An antibody Fv and its mutants against a DUF503 protein

Our starting design was an antibody Fv that lay across the strands and neighbouring loops of its target, a DUF503 domain-containing protein from Bacillota. Every structure was computed, and every effect came from comparing modelled interfaces, with nothing measured.

Target: MIVYAECEYFIPTAHSLKEKRAVLQRMLTRTKQKYNVSIAEIDHQNTWQRVRLGIVTIASSREAADRELTNALHYLASNPQWEELNIWRDYV

Starting design: VH: EVQLVESGGGLVQPGRSLRLSCTASGFTLSITPMDWVRQAPGKGLEWVAEIEIGEPEPHTEYAESVKGRFTISRDDSKSIVYLQMNSLRTEDTALYYCTRLSYTKVSDGWLFDMGVWGKGTTVTVSS VL: DIQMTQSPSSVSASVGDRVTITCRASQSVISYRNWYQQKPGKAPKLLIYKTSNLHSGVPSRFSGSGSGTDFTLTISSLQPEDFASYFCQQYFRSKWTFGGGTKVEME

The predicted pose of the binder on its target:
Amino acid sequence: MIVYAECEYFIPTAHSLKEKRAVLQRMLTRTKQKYNVSIAEIDHQNTWQRVRLGIVTIASSREAADRELTNALHYLASNPQWEELNIWRDYV
Amino acid sequence: EVQLVESGGGLVQPGRSLRLSCTASGFTLSITPMDWVRQAPGKGLEWVAEIEIGEPEPHTEYAESVKGRFTISRDDSKSIVYLQMNSLRTEDTALYYCTRLSYTKVSDGWLFDMGVWGKGTTVTVSS
Amino acid sequence: DIQMTQSPSSVSASVGDRVTITCRASQSVISYRNWYQQKPGKAPKLLIYKTSNLHSGVPSRFSGSGSGTDFTLTISSLQPEDFASYFCQQYFRSKWTFGGGTKVEME
């Protein structure tokens, strides 16, 4: 069973793509290390202060997949360098 | 003091164009995202457009009601944000506010709001 | 894609009354949500940020709450300076949206 989400963040302190990428790359790396997810920036790649991520997981049941995705989303939201603006889920 | 002063409003016929200006003072515009919000007479607030920071082309977003007709832009050297309004319609009649998108570090994240507003400039579209 | 309905559109109330204003989104999403107050002839002023956090200088009679599709602003005991219009706001898919507003008027 596959669960997908999109989430958006704002990085108030990013005043260049380099500063944005430092924050983003750290969070992508840590999230992949901690959770069984595939995650990538899917929009705003050249925008300094906005991030839109797609995140997906697969598990033997919808409930297990949803739990893993929820845990990853909570971890992403805990990053003090950005602010969560919204989350949208979809079930594939 | 942080101030936003809008100008360029007026009476125009449907189908015509108008350009609004927002002059910013008391803060560094080049590191600040900016928005336009409008309010029709006796009605509520409607977000219109936002321009991010960035070079060479800052990212922009638009409400569906204005997309393709309005263009937000910035001239950071003059500390001015513009709203170019083309193909104006009677439903575009409103008081147009320029706003600063503010973010402040707080104990459990960020305070993220439209924290500074101008007094607005009135646009009337009628035949 | 998300519609926001703010209710009521107006309320007549007296000093001391409890007033509750609700915003409802057409879909259950997690999003950044604010409340603003606007007095006649003035620009809006932030009251509540991130659903339930009181902005600096806002009296404790104001509170916010909500989950899922619904979020509310409550004024526990209306004061004369609270007669104004109130707007909810949320961020979704790179866009801001305001509710239609609620005018709180003296009875």
């Amino acid at each position: 069973m596959i669960v997908y989400a999109e989430c958006e963040y704002f990085i108030p302190t990013a005043h260049s793509l380099k500063e944005k990428r430092a924050v983003l790359q750290r969070m992508l790396t840590r999230t992949k290390q901690k959770y069984n997810v595939s995650i990538a920036e899917i929009d705003h790649q050249n925008t300094w202060q906005r991030v839109r991520l797609g995140i997906v997981t697969i598990a033997s049941s919808r409930e297990a997949a949803d739990r893993e995705l929820t845990n990853a989303l909570h971890y992403l939201a805990s990053n003090p360098q950005w602010e969560e603006l919204n989350i949208w889920r979809d079930y594939v | 003091e942080v101030q936003l002063v809008e100008s360029g409003g007026g009476l125009v016929q449907p189908g015509r164009s108008l350009r609004l200006s927002c002059t910013a003072s008391g803060f560094t515009l080049s590191i600040t995202p900016m928005d336009w919000v409008r309010q029709a007479p006796g009605k509520g607030l409607e977000w219109v457009a936002e321009i991010e920071i960035g070079e060479p082309e800052p990212h922009t977003e638009y409400a569906e009601s204005v997309k393709g007709r309005f263009t937000i832009s910035r001239d950071d050297s003059k500390s001015i944000v513009y709203l170019q309004m083309n193909s104006l319609r009677t439903e575009d009649t409103a008081l147009y506010y320029c706003t600063r998108l503010s973010y402040t570090k707080v104990s459990d994240g960020w305070l993220f709001d439209m924290g500074v507003w101008g007094k607005g400039t009135t646009v009337t579209v009628s035949s | 894609d998300i519609q926001m309905t703010q209710s009521p559109s107006s309320v007549s109330a007296s000093v001391g009354d409890r007033v509750t204003i609700t915003c409802r989104a057409s879909q259950s999403v997690i999003s950044y949500r604010n409340w603003y107050q606007q007095k006649p002839g003035k620009a809006p002023k932030l009251l509540i940020y991130k659903t339930s956090n009181l902005h600096s200088g806002v009296p404790s009679r104001f509170s916010g709450s909500g989950s899922g599709t619904d979020f509310t602003l409550t004024i526990s005991s209306l004061q004369p300076e609270d007669f104004a219009s109130y707007f909810c706001q949320q961020y979704f898919r790179s866009k801001w949206t305001f509710g239609g507003g609620t005018k709180v008027e003296m009875e």

With residues numbered sequentially along each chain, heavy-chain CDR-H2 met the target loop around W48, and heavy-chain E50 and E52 formed salt bridges with target R50. CDR-H3 laid aromatic rings over target F10 and P12, while the light chain paired its backbone with the target strand at L85 and I87. Each mutant was made from, and compared with, the best design so far, which we'll call the parent.

We began with heavy-chain Y103→W in CDR-H3, which left the prediction about level. Tryptophan kept tyrosine's contacts with target F10 and P12 but dropped its hydrogen bond to Q49, suggesting that this bond was dispensable.

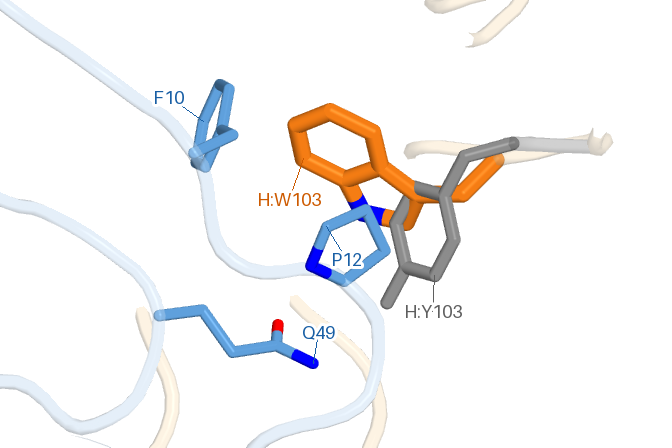
Heavy-chain Y103→W, with the old side chain gray, the new one orange, and target F10, P12 and Q49 blue. These views use one predicted model apiece and draw its polar contacts as dashes; only those that persist from model to model count as bonds in the text.

Heavy-chain E55→Y, in CDR-H2, made no real difference. Both side chains rested against target W48, and an added backbone hydrogen bond to target N46 brought no evident benefit.

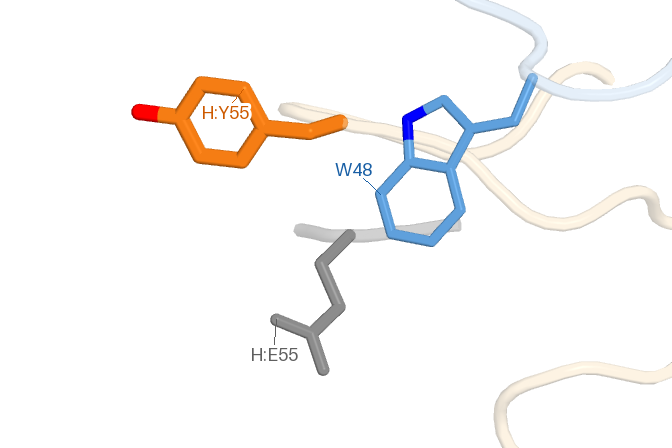
Heavy-chain E55→Y beside target W48.

Next door, heavy-chain G54→M gave a predicted loss. Methionine, like glycine, only grazed target W48, while heavy-chain E61 came near the like-charged target D43. Glycine allows backbone shapes that other residues resist, so the loop may have needed that freedom.

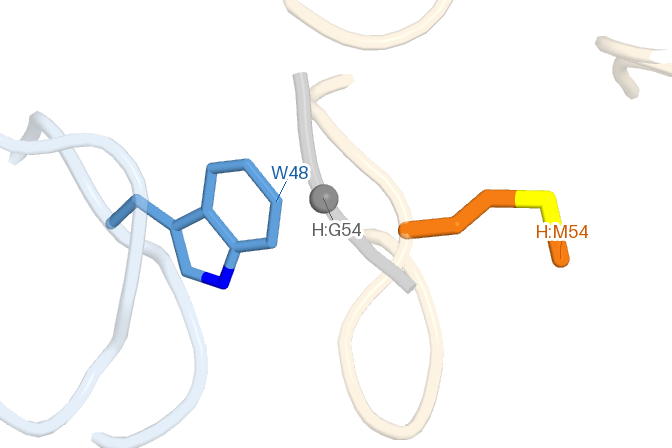
Heavy-chain G54→M with target W48.

Heavy-chain E52→L, also in CDR-H2, produced a predicted gain and became the parent. Leucine gave up the salt bridge to target R50 but still lay against T47 and R50. Nearby contacts shifted, with new backbone hydrogen bonds joining heavy-chain I53 to target W48 and heavy-chain E55 to target N46. Since heavy-chain E50 already paired with the arginine, a nonpolar neighbour may have seated the loop better than another acid.

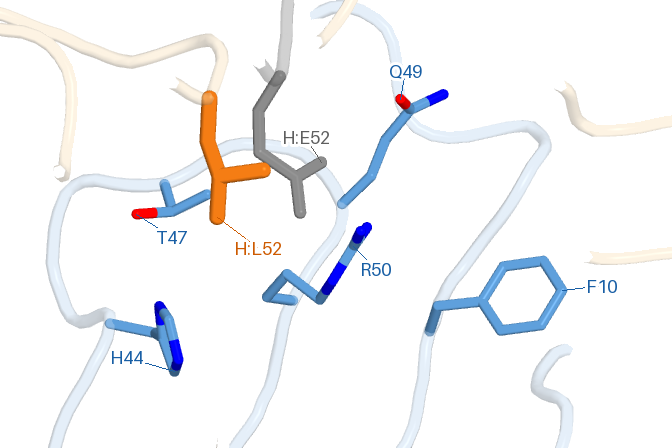
Heavy-chain E52→L among target H44, T47, Q49 and R50.

In CDR-H3, a predicted loss followed heavy-chain W110→F. Phenylalanine retained this parent's contacts with target F10 and P12 and even engaged E83, although heavy-chain E55 lost a hydrogen bond to target W48. The local contacts offered no clear explanation.

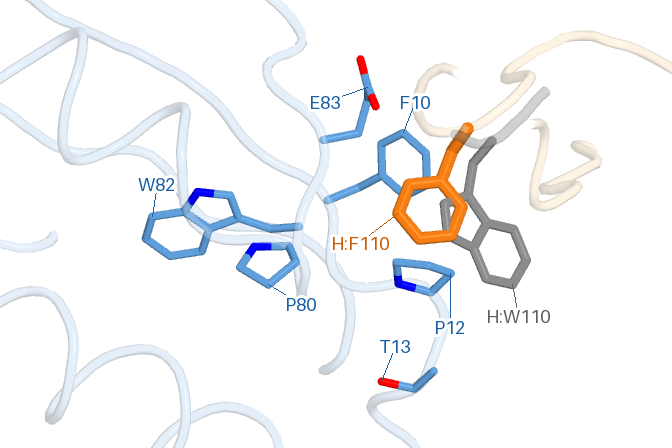
Heavy-chain W110→F with target F10, P12 and E83.

Heavy-chain Y103→L came out as a predicted loss. In this parent, tyrosine touched target F10 and Q49 and hydrogen-bonded to R50, whereas leucine reached only F10. It was probably too short to replace the ring.

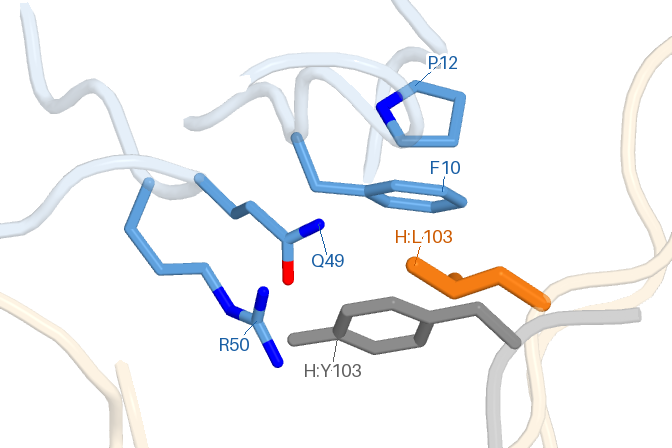
Heavy-chain Y103→L near target F10, P12, Q49 and R50.

With heavy-chain F112→I, further along CDR-H3, we saw a predicted gain, and the mutation joined E52→L in the parent. Phenylalanine had contacted target F10, R50 and L85; isoleucine kept F10 and picked up E83. A smaller, branched side chain may have fitted more comfortably, though hydrogen bonds disappeared elsewhere and the contacts alone did not explain the gain.

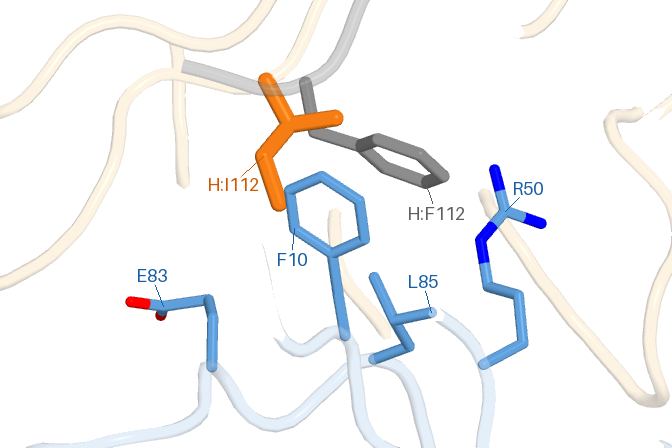
Heavy-chain F112→I among target F10, R50, E83 and L85.

On this new parent, heavy-chain G54→M again registered a predicted loss. Methionine now leaned on target N46 and T47, which glycine had only brushed, but the added contact apparently could not make up for replacing glycine.

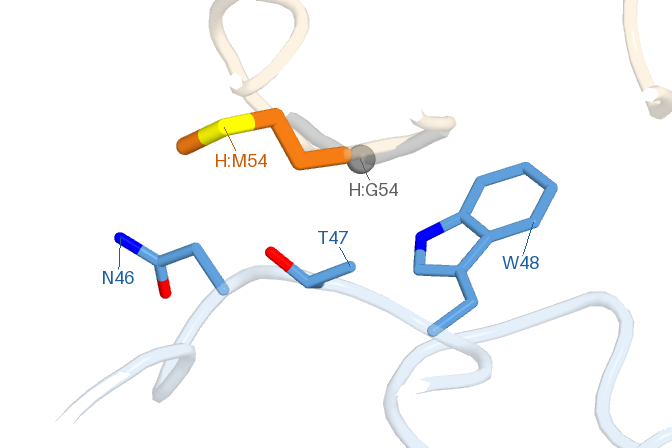
Heavy-chain G54→M beside target N46, T47 and W48.

Heavy-chain Y103→R led to a predicted loss. Arginine preserved the contacts with target F10 and P12 and lacked the hydrogen bond to Q49. Tryptophan had shed that bond without penalty, so the likelier cause was the added charge or the missing aromatic ring.

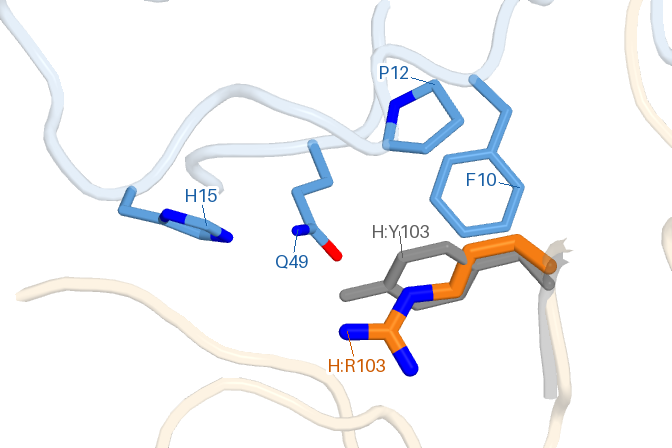
Heavy-chain Y103→R with target F10, P12, H15 and Q49.

For light-chain S31→E, in CDR-L1, the result was a predicted loss. Both residues merely skimmed target L85 and N86, leaving the cause unclear. Perhaps an acid was unwelcome near a target strand already carrying E83 and E84.

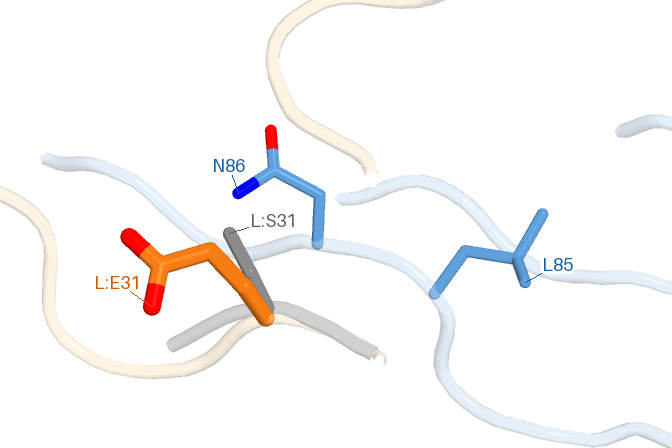
Light-chain S31→E alongside target L85 and N86.

Light-chain R93→T, in CDR-L3, was essentially neutral. Threonine held the same backbone hydrogen bonds to target E8 and N86. It removed a positive charge near target R52 but also a contact with W88, effects that may have cancelled.

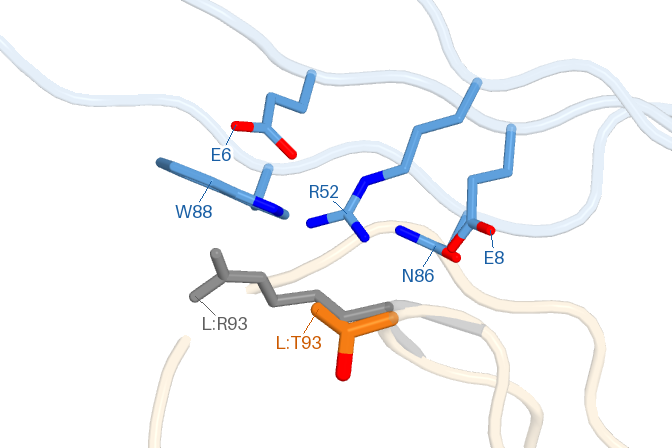
Light-chain R93→T with target E8, R52, N86 and W88.

Back in CDR-H2, heavy-chain G54→L brought a predicted loss. Glycine had sat lightly against target N46, T47 and W48, while leucine found no consistent partner. Together with the methionine mutants, this suggested a loop poorly suited to bulk here.

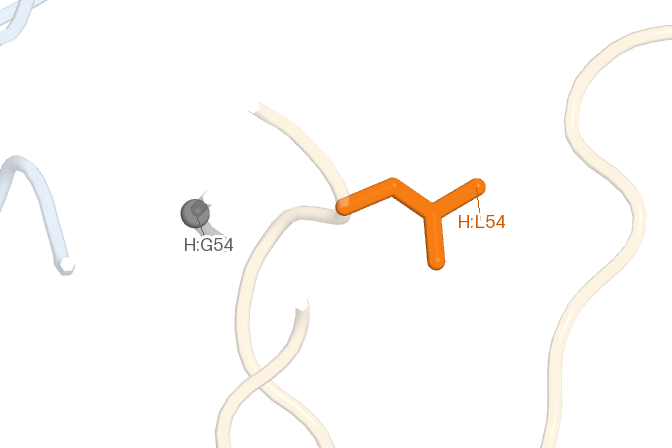
Heavy-chain G54→L, with the old binder overlaid on the new pose.

Heavy-chain W110→K ended in a predicted loss. Lysine maintained tryptophan's contacts with target P12 and E83, reached W82 and hydrogen-bonded to the P80 backbone, while light-chain hydrogen bonds rearranged. Since phenylalanine had also fallen short, tryptophan's broad, rigid surface may have mattered more than extra partners.

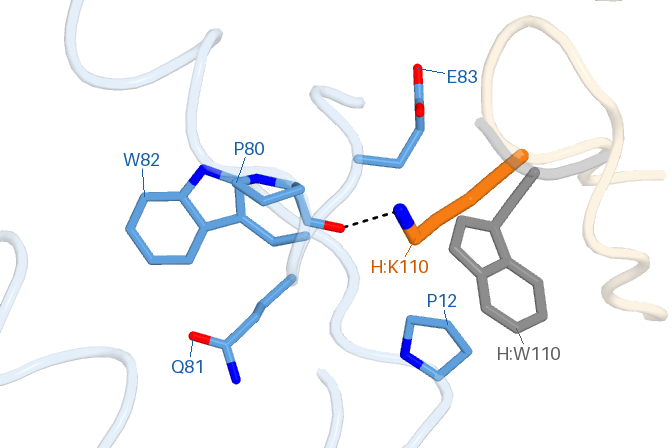
Heavy-chain W110→K near target P12, P80, W82 and E83.

Light-chain I30→V, in CDR-L1, hardly moved the prediction. Valine reproduced both isoleucine's packing against target I87 and its backbone hydrogen bond there, so the extra carbon seemed unnecessary.

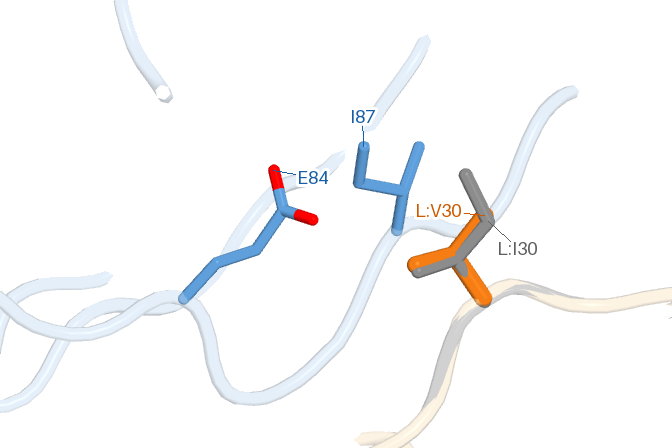
Light-chain I30→V beside target E84 and I87.

In CDR-H1, heavy-chain P33→G came out about even with the parent. Proline's glancing contact with target Q49 and R50 vanished, while CDR-H2 added contacts with target L17, T47 and W48, possibly in compensation.

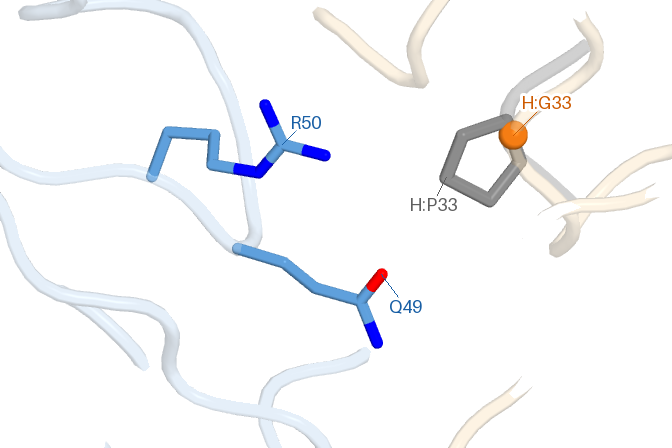
Heavy-chain P33→G with target Q49 and R50.

Heavy-chain D113→R reversed a charge in CDR-H3, with no appreciable predicted effect. Neither residue engaged the target consistently, which probably explained the indifference.

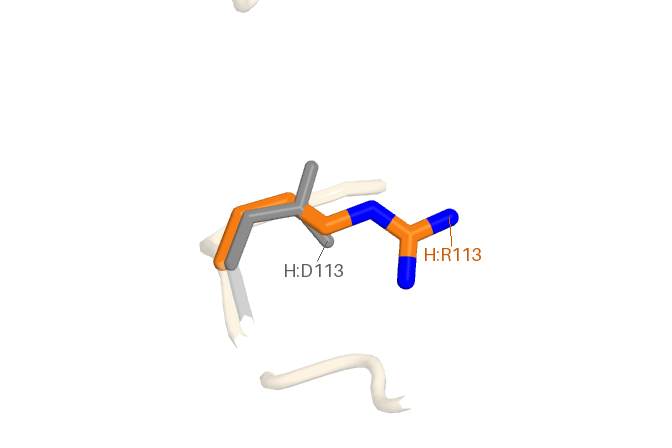
Heavy-chain D113→R, with no target residue near enough to draw.

Heavy-chain I53→P, in CDR-H2, yielded a predicted gain and was carried forward. Proline kept isoleucine's packing and backbone hydrogen bond with target W48 but let go of Q49. Heavy-chain I31 now hydrogen-bonded to that glutamine, heavy-chain P33 met target F10, and heavy-chain E55 bonded to the backbone of target L17, although light-chain R93 lost its bond to target E8. Proline restricts the backbone and may have held the loop in a shape that suited its neighbours.

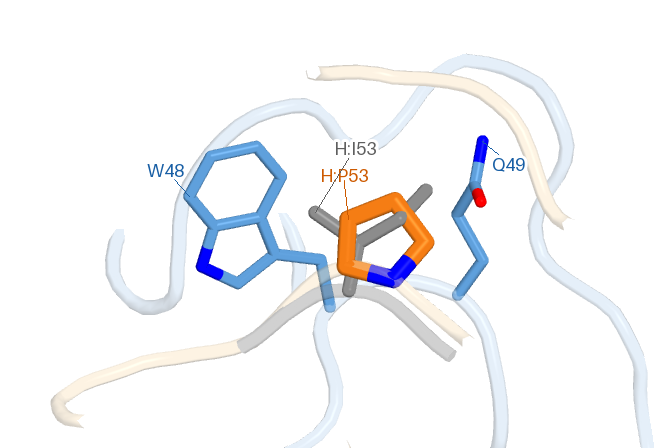
Heavy-chain I53→P beside target W48 and Q49.

Heavy-chain S30→P, in CDR-H1, left things much as they were and was not kept. Either residue made only marginal contact with target W48, and the approach of heavy-chain E61 to target D43 carried no evident cost.

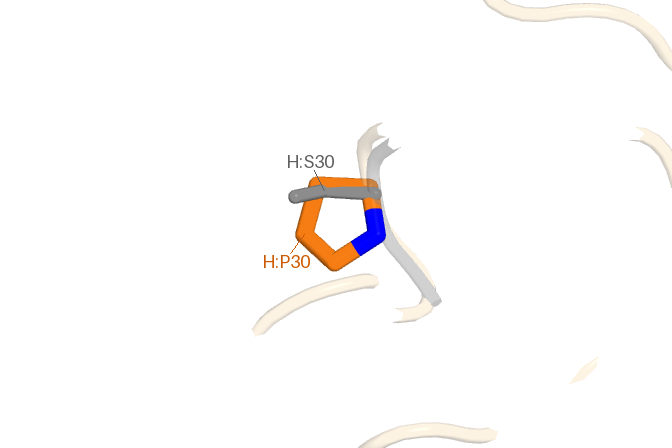
Heavy-chain S30→P, with no target residue near enough to draw.

The best design overall therefore combined heavy-chain E52→L, I53→P and F112→I. It showed a large predicted gain over the start, with a confidently modelled interface.

Final design: VH: EVQLVESGGGLVQPGRSLRLSCTASGFTLSITPMDWVRQAPGKGLEWVAEILPGEPEPHTEYAESVKGRFTISRDDSKSIVYLQMNSLRTEDTALYYCTRLSYTKVSDGWLIDMGVWGKGTTVTVSS VL: DIQMTQSPSSVSASVGDRVTITCRASQSVISYRNWYQQKPGKAPKLLIYKTSNLHSGVPSRFSGSGSGTDFTLTISSLQPEDFASYFCQQYFRSKWTFGGGTKVEME

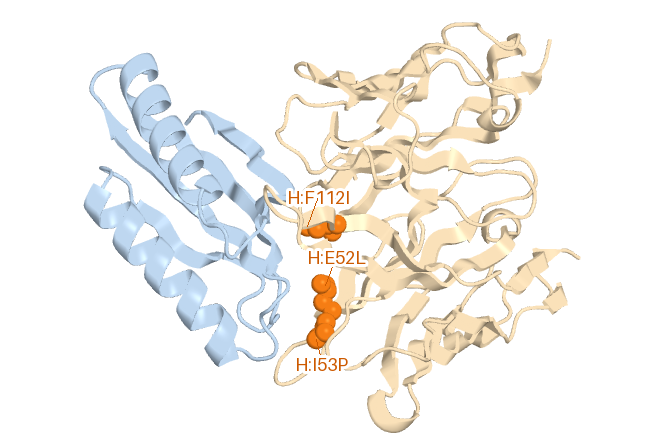
The final complex, with the target pale blue, the binder pale orange, and side chains that differ from the start as orange spheres.

So what did this target want from a binder? Along the target's stretch from N46 to R50, the predictions favored a CDR-H2 that paired backbone to backbone, with nonpolar heavy-chain L52, rigid P53 and glycine at 54, while heavy-chain E50 supplied the salt bridge. Around target F10, P12 and E83, they favored a large aromatic at heavy-chain 103, tryptophan at 110 and the smaller, branched isoleucine at 112.

The light chain held the target strand from L85 to I87 largely through backbone hydrogen bonds, and it accepted valine at 30 and threonine at 93. Light-chain Y32, K50, Y91, F92 and S94 also carried the modelled interface but were never varied. The predictions argued against bulk at heavy-chain 54, leucine or arginine at heavy-chain 103, phenylalanine or lysine at heavy-chain 110, and glutamate at light-chain 31. On the whole, they seemed to favor loop shape and side-chain fit over simply adding contacts.